Mutations in a minibinder against a chromosome partitioning protein

The target is the chromosome partitioning protein of Salinibacter ruber.

Target sequence: MGRIALINNKGGVGKTTTATHLADGFVREGRDALLVDLDAQASASLSLGCEREDLEPSIATCLYEEISVEKVIRTPPGSDVDLITGSARLQNADVRLAGELGRERILQEVLKEVDSQYDHVILDCPPSLSLIPINAIVASDWLVVPVEPHYLALEGVGSMLDTVESIKKEIGDSARLLGIVVTRADFRAKATKQAIEMLRREHGDTIFDTVVRGNVRVSEASSYGTTVFNHSPNSTGAEAYHKLTKEVLNRLDQ

Starting binder sequence: MKTFAEDALELLKEALEAGPEAIPEFQKKFIEILKKHGLGEAYTEEEANQSFNFLYNLYLYAKR

Predicted structure:
């Protein structure tokens, strides 16, 4: 099936929340899904109820010690999605992998073992710009880019996506943009609608129709170690991520 | 007039030829390209440096 990387160069844009909710949403839509937490802070793992002292074995185990990914897959307390946890050991990936031939492809190689087991593999990438995000892009078929609806931030994202596309033209074979999802929207702000309309004017059908608004129930769910689907299933946050899940699956199935 | 993407790609080509020890110099030039295109306030210095490093590493991979 396919691998999806959640990327953005800015922190705090709801990337991890989007990753965990798509992964849980895919399972709730009857898909076999694996979530891979590539963050040294293990935010996705912790938000799904894993304990800090119980993160190992992790994706770092597979990348550094050549252990099969099947030995590190677990089911977190907060979702039925399969998970490979993040780890603080990822913080020094550039140093640990510096001498490896094909170091940008290590994640791709270790994930090949599970290609037949999952319909979807979701990679939650750190905002850092080290070897780990490059591994995620190389390993992925699709990119999903969460953005906040701030005018200059959206213009900046558009400019960065144009640059990525220009680089892609030179290589001919890279992960494709599946879409941009606007997150943490506050429609009480006048600029929010204008920013979204501008982004859609410039990037058209690459912007998901679903907009995820700021929602206290979504942040509460993370504190309880689960997704909003479990925590507040009737909330507007649960509805938004359900719609986003279906929209993402529709684009993937085309 | 060059687009942001055209300026950025040209900068990345120069940065790759100069090697990794020149990255701090090219991070500063990237900030100037952001300013040239009206994006100087869209990114903090840290965010701009991170964005440059991401694009640089993606371009480096593309050239292998």
């Amino acid at each position: 099936m396919g691998r999806i990387a959640l990327i953005n160069n800015k922190g705090g844009v709801g990337k991890t929340t989007t990753a965990t909710h798509l992964a849980d949403g895919f399972v709730r839509e009857g898909r076999d899904a694996l979530l891979v937490d590539l963050d040294a802070q293990a935010s996705a793992s912790l938000s799904l109820g894993c304990e800090r002292e119980d993160l190992e074995p992790s994706i770092a185990t597979c990348l550094y010690e050549e252990i099969s990914v099947e030995k590190v897959i677990r089911t977190p307390p907060g979702s039925d999605v399969d998970l490979i946890t993040g780890s603080a050991r990822l913080q020094n990936a550039d140093v640990r992998l510096a001498g490896e031939l094909g170091r940008e492809r290590i994640l791709q190689e270790v994930l090949k073992e599970v290609d037949s087991q999952y319909d979807h593999v979701i990679l939650d990438c750190p905002p850092s710009l080290s070897l780990i995000p490059i591994n995620a892009i190389v390993a992925s078929d699709w990119l999903v880019v969460p953005v906040e609806p701030h005018y200059l931030a959206l213009e900046g994202v558009g400019s960065m996506l144009d640059t990525v596309e220009s680089i892609k033209k030179e290589i001919g074979d890279s992960a494709r943009l599946l879409g941009i999802v606007v997150t943490r929207a506050d429609f009480r702000a006048k600029a929010t609608k204008q920013a979204i309309e501008m982004l859609r004017r410039e990037h058209g059908d690459t912007i998901f129709d679903t907009v995820v608004r700021g929602n206290v129930r979504v942040s509460e769910a993370s504190s309880y170690g689960t997704t909003v689907f479990n925590h507040s299933p009737n909330s507007t946050g649960a509805e938004a991520y359900h719609k986003l899940t279906k929209e993402v699956l529709n684009r993937l199935d085309q | 007039m060059k687009t942001f993407a055209e300026d950025a790609l040209e900068l990345l080509k120069e940065a790759l030829e100069a090697g990794p020890e020149a990255i701090p110099e090219f991070q500063k030039k990237f900030i100037e390209i952001l300013k040239k295109h009206g994006l100087g306030e869209a990114y903090t210095e840290e965010e701009a440096n991170q964005s440059f490093n991401f694009l640089y590493n993606l371009y480096l991979y593309a050239k292998r």

All structures here are computed, and every effect on binding is a prediction drawn from them, not a measurement.

Trial 1. The starting binder receives Tyr43Val and Ser51His. Its loop residue Tyr43 lies against target Lys10, Gly156 and Met160 and hydrogen-bonds to the Gly156 backbone, while Ser51, in helix 3, hydrogen-bonds to target Asn9 and touches Met160. Predicted binding is reduced. The variant cannot be placed reliably on the target. Valine lacks tyrosine's reach and hydroxyl, and histidine may crowd the serine site, so either could be responsible.

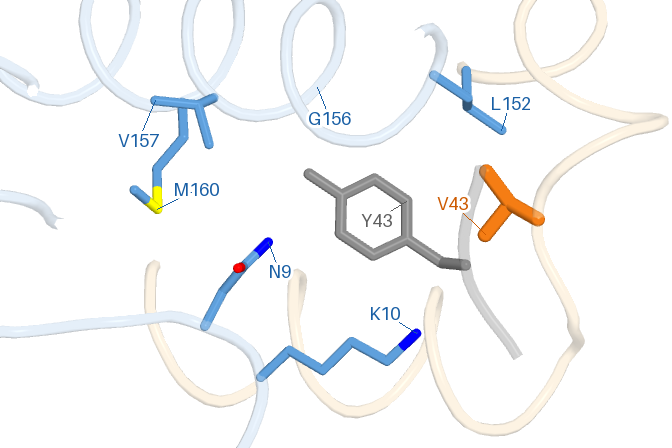
Tyr43Val near target Lys10, Gly156 and Met160, with the old side chain gray, the new one orange and target residues blue. Here and below, any dashes link polar atoms that lie close in one sampled model; some don't hold up in repeat predictions, and the text doesn't count them.

Trial 2. Tyr43Val is now paired with Glu47Pro, which replaces a helix 3 glutamate that rests against target Lys10 and forms a salt bridge with it. The pair scores below the starting design. Its binding geometry is uncertain, but removing both side chains that meet Lys10 is a plausible cause.

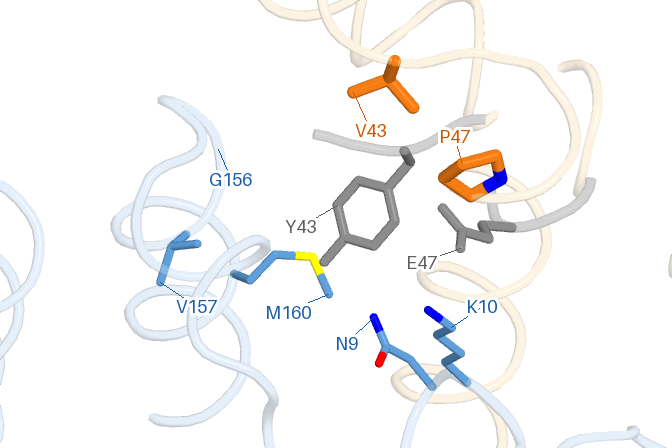
Tyr43Val and Glu47Pro with target Asn9, Lys10, Gly156 and Met160.

Trial 3. Leu39Glu changes a binder loop residue touching target Glu155 and Gly156, and Ala62Tyr changes a helix 3 residue touching target Ile171. The variant is predicted to bind worse than the starting design. No dependable model of the complex emerges. Repulsion from Glu155 and crowding by the tyrosine ring are both possible.

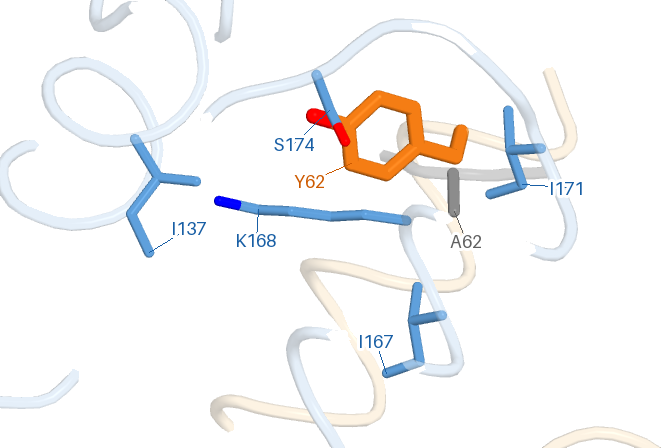
Ala62Tyr among target Ile137, Ile167, Lys168 and Ile171.

Trial 4. The mutations are Leu9Gln and Ala42Gln. Binder Leu9, in helix 1, grazes target Ser166, Ile167 and Glu170; binder Ala42, in the loop, touches target Leu152 and hydrogen-bonds through its backbone to Lys10. Predicted binding is reduced, so the starting design stays. The new contacts are uncertain, and the effects of the two glutamines cannot be separated here.

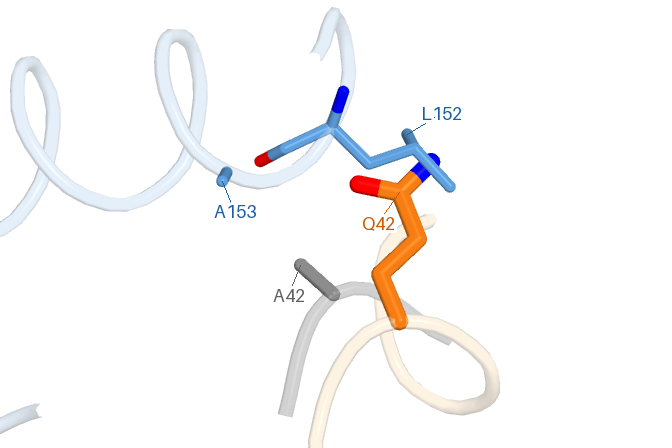
Ala42Gln, laid onto the earlier design's pose, beside target Leu152 and Ala153.

Trial 5. Ala62Arg lengthens the binder side chain that meets target Ile171. Predicted binding is essentially unchanged, and the mutation is not kept. Arginine preserves the Ile171 contact, perhaps through its aliphatic stem, and binder Gln50 gains a hydrogen bond to the backbone of target Gly11 without evident benefit.

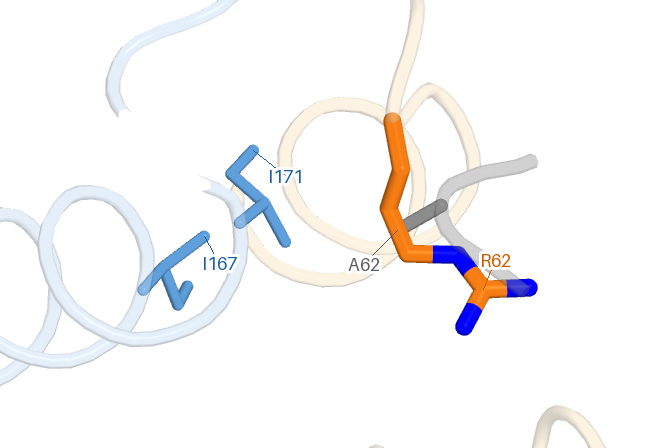
Ala62Arg beside target Ile167 and Ile171.

Trial 6. Ala8Val and Leu9Ile alter helix 1, where binder Ala8 only just reaches target Thr163 and binder Leu9 skims target Ser166, Ile167 and Glu170. Predicted binding is improved, making this the best design so far. Val8 now sits against Thr163 and Ile9 against Ser166 and Ile167, although binder Lys13 loses its salt bridge to target Glu170. The beta-branched side chains probably fit the target helix more closely, but neither can be credited alone.

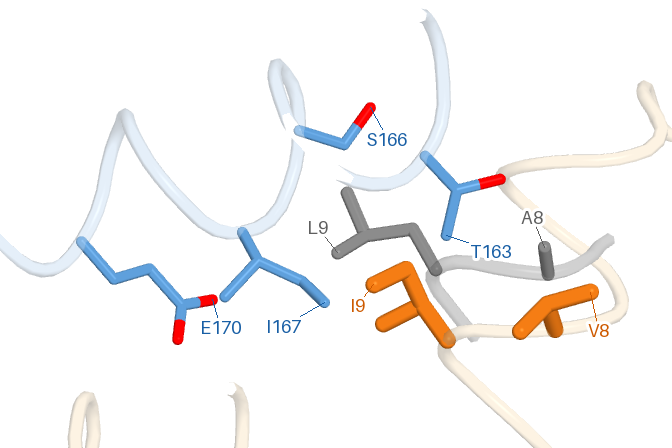
Ala8Val and Leu9Ile facing target Thr163, Ser166, Ile167 and Glu170.

Trial 7. Glu41Ala and Glu47Tyr are added to this design. Binder Glu41, in the loop, makes marginal contact with target Leu152, and binder Glu47 pairs with target Lys10. The variant scores below the best design so far. Its position on the target is unresolved. Losing the salt bridge would fit both this result and trial 2, though neither isolates position 47.

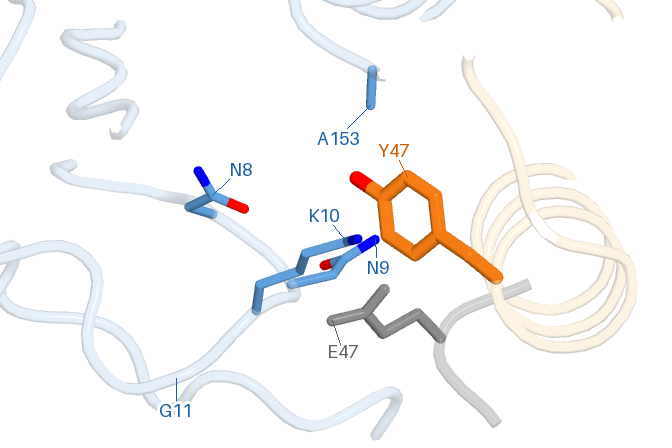
Glu47Tyr near target Asn9, Lys10 and Gly11.

Trial 8. Gln50Lys puts a positive charge on a helix 3 residue that touches target Leu129. Relative to the best design so far, predicted binding is reduced. Lysine still meets Leu129, while binder Ala42 loses contact with target Leu152. The local contacts offer no clear explanation.

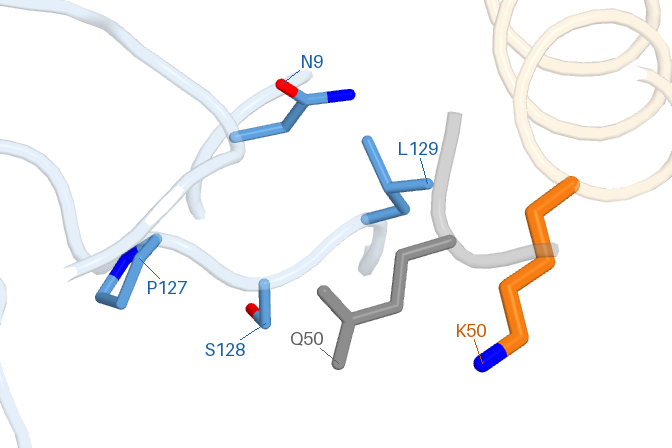
Gln50Lys with target Pro127, Ser128 and Leu129.

Trial 9. Leu55Arg replaces a helix 3 leucine lying against target Thr163. The variant is predicted to bind far worse than the best design so far. No reliable bound arrangement is found. A long, charged side chain is probably hard to accommodate near the target's nonpolar Met160, Val164 and Ile167.

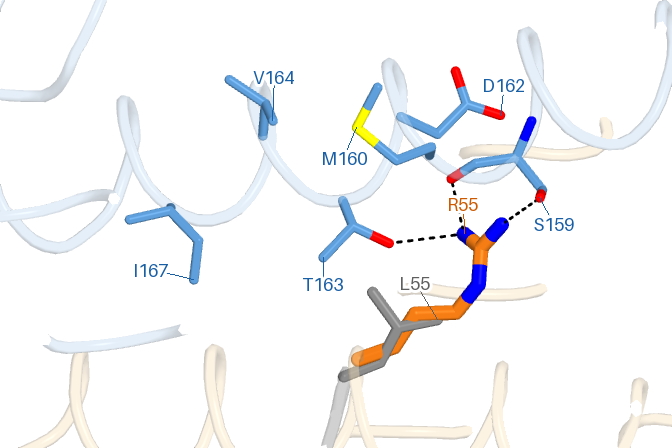
Leu55Arg among target Met160, Thr163, Val164 and Ile167.

Trial 10. Glu41Pro changes the binder loop at the edge of target Leu152, and Leu58Pro removes a helix 3 leucine that contacts target Val164 and Ile167. The pair scores far below the best design so far. The complex cannot be modeled with confidence. Proline at 58 would be expected to disrupt the helix and give up hydrophobic contact, although the loop proline may also contribute.

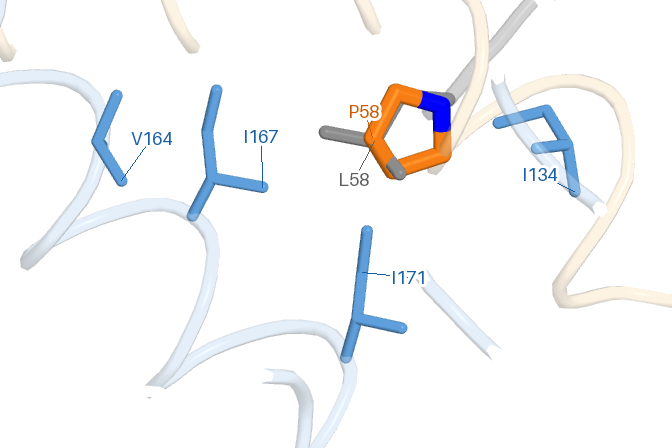
Leu58Pro facing target Ile134, Val164, Ile167 and Ile171.

Trial 11. Ala5Lys replaces a helix 1 alanine touching target Asp162 and Thr163. Predicted binding is improved, and Lys5 joins Val8 and Ile9 in the best design so far. The lysine lies along target Asp162 and Ser166 and forms a salt bridge with Asp162, the likely source of the gain. Elsewhere, binder Asn57 gains a hydrogen bond to target Ser130, and binder Gln50 shifts from target Leu129 to Ser128. Binder Ile9 and Phe54 lose contact with target Ser166 and Leu129, respectively.

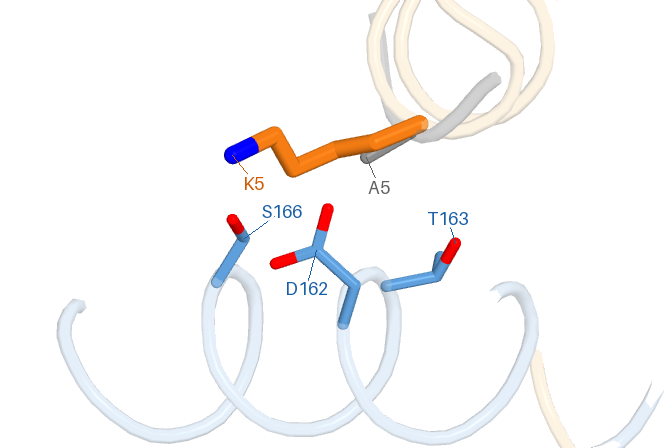
Ala5Lys beside target Asp162, Thr163 and Ser166.

Trial 12. Phe4Thr and Glu41Leu are made together. Binder Phe4, in helix 1, rests on target Ser159 and Met160, whereas binder Glu41 merely brushes target Leu152. Predicted binding is greatly reduced from the best design so far. The variant has no trustworthy placement. Threonine may be too small to replace the aromatic ring, but the leucine's share is unknown.

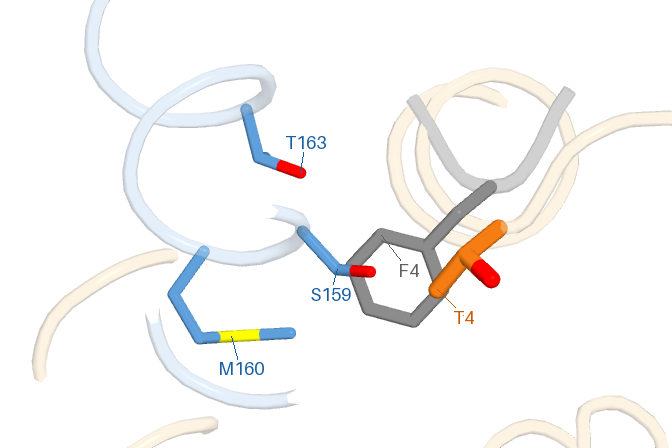
Phe4Thr with target Ser159, Met160 and Thr163.

Trial 13. Gly38Ile adds a branched side chain at a binder loop position that scarcely reaches target Leu152. It scores far below the best design so far. Isoleucine engages Leu152 no more closely. Binder Tyr43 loses its hydrogen bond to target Gly156, and binder Leu39 and Lys5 lose contact with target Glu155 and Ser166, respectively. New contacts from binder Glu47 and Ser51 to target Lys10 and Asn9 do not compensate. Glycine probably permits a loop shape that isoleucine resists.

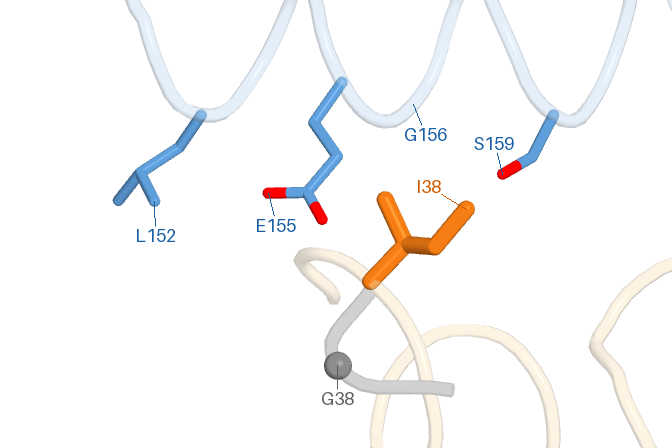
Gly38Ile near target Leu152, Glu155 and Gly156.

Trial 14. Gln50Asn shortens the binder amide side chain that now touches target Ser128. Predicted binding is greatly improved, and the variant becomes the best design so far. Asparagine keeps the Ser128 contact. Binder Glu47 and Leu58 settle against target Lys10 and Ile171, respectively, while binder Phe4 and Phe30 leave target Met160. The shorter side chain may let helix 3 seat better, though these contacts do not fully explain so large a gain.

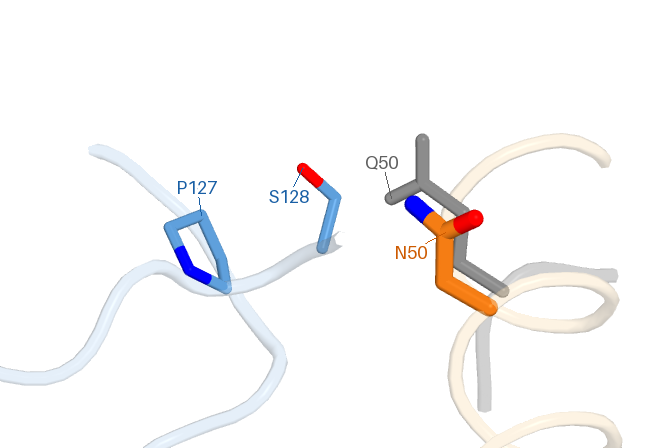
Gln50Asn beside target Pro127 and Ser128.

Trial 15. Ala42Gln is made alone, at the binder alanine that touches target Leu152 and hydrogen-bonds through its backbone to Lys10. The variant is predicted to bind worse than the best design so far. Glutamine keeps both contacts and adds a hydrogen bond to the Leu152 backbone, and binder Phe4 regains target Met160. However, binder Tyr43 loses its packing and hydrogen bond with target Gly156, and binder Glu47 no longer lies against Lys10. The larger residue seems to gain its bond at its neighbors' expense.

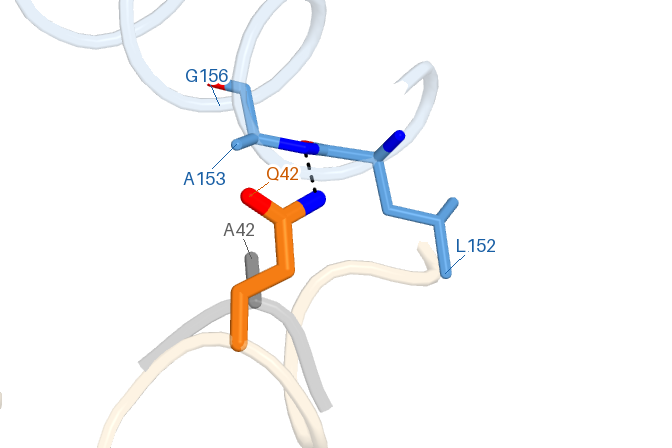
Ala42Gln with target Leu152, Ala153 and Gly156.

Trial 16. Asn50Ser is combined with Arg64Glu. Binder Asn50 touches target Ser128, and the terminal Arg64 forms a salt bridge with target Glu104 while lying near the like-charged target Arg103. Against the best design so far, predicted binding is sharply reduced. Ser50 only grazes target Pro127 and Ser128, Glu64 pairs with Arg103 but sits near Glu104, and binder Leu58 loses target Ile171. The charge reversal apparently trades one repulsion for another, and serine may be too short; either could account for the loss.

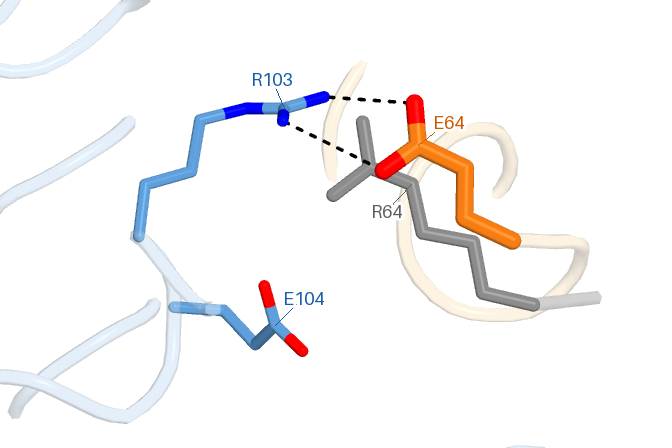
Arg64Glu near target Arg103 and Glu104.

Trial 17. Tyr61His replaces a helix 3 ring that contacts target Glu104, Val138 and Ile171. The variant scores far below the best design so far. Histidine retains these partners and adds a hydrogen bond to Glu104, while binder Ile9 loses target Ile167. A smaller, more polar ring may cover the hydrophobic surface less well, but the contacts alone do not explain the size of the drop.

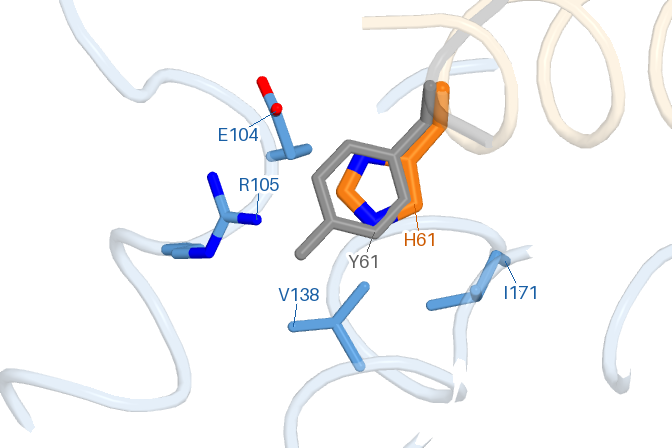
Tyr61His among target Glu104, Arg105, Val138 and Ile171.

The best design overall comes from trial 14 and carries Ala5Lys, Ala8Val, Leu9Ile and Gln50Asn. It is predicted to bind far better than the starting design, with a confidently modeled interface.

Final binder sequence: MKTFKEDVIELLKEALEAGPEAIPEFQKKFIEILKKHGLGEAYTEEEANNSFNFLYNLYLYAKR

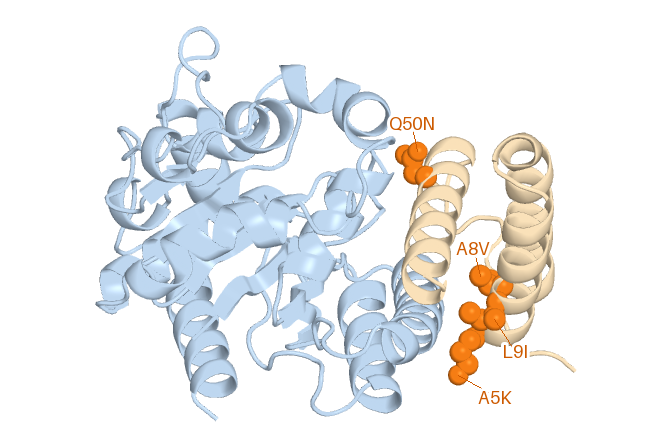
The final complex, with the target pale blue, the binder pale orange and the side chains that differ from the start as orange spheres.

The predictions favor a binder that covers the target's hydrophobic helical surface with nonpolar side chains: Leu55 on target Met160, Leu58 among target Ile134, Val164, Ile167 and Ile171, and Tyr61 over target Val138 and Ile171. In binder helix 1, they favor Lys5 opposite target Asp162 and the Val8 and Ile9 pair against target Thr163 and Ile167. At binder position 50, beside target Ser128, the short amide of asparagine fares best. The binder loop is best left small at Gly38 and Ala42, apparently so that its Tyr43 can hydrogen-bond to target Gly156. Keeping the binder's aromatic Phe4 and Tyr43, its Leu58, and its acidic Glu47 opposite target Lys10 is supported only by modeled contacts and paired mutations.

The predictions disfavor arginine at binder position 55, lysine at 50, histidine at 61, added bulk at 38 or 42 and, less certainly, proline within helix 3. An extra hydrogen bond does not by itself improve predicted binding when packing is lost elsewhere.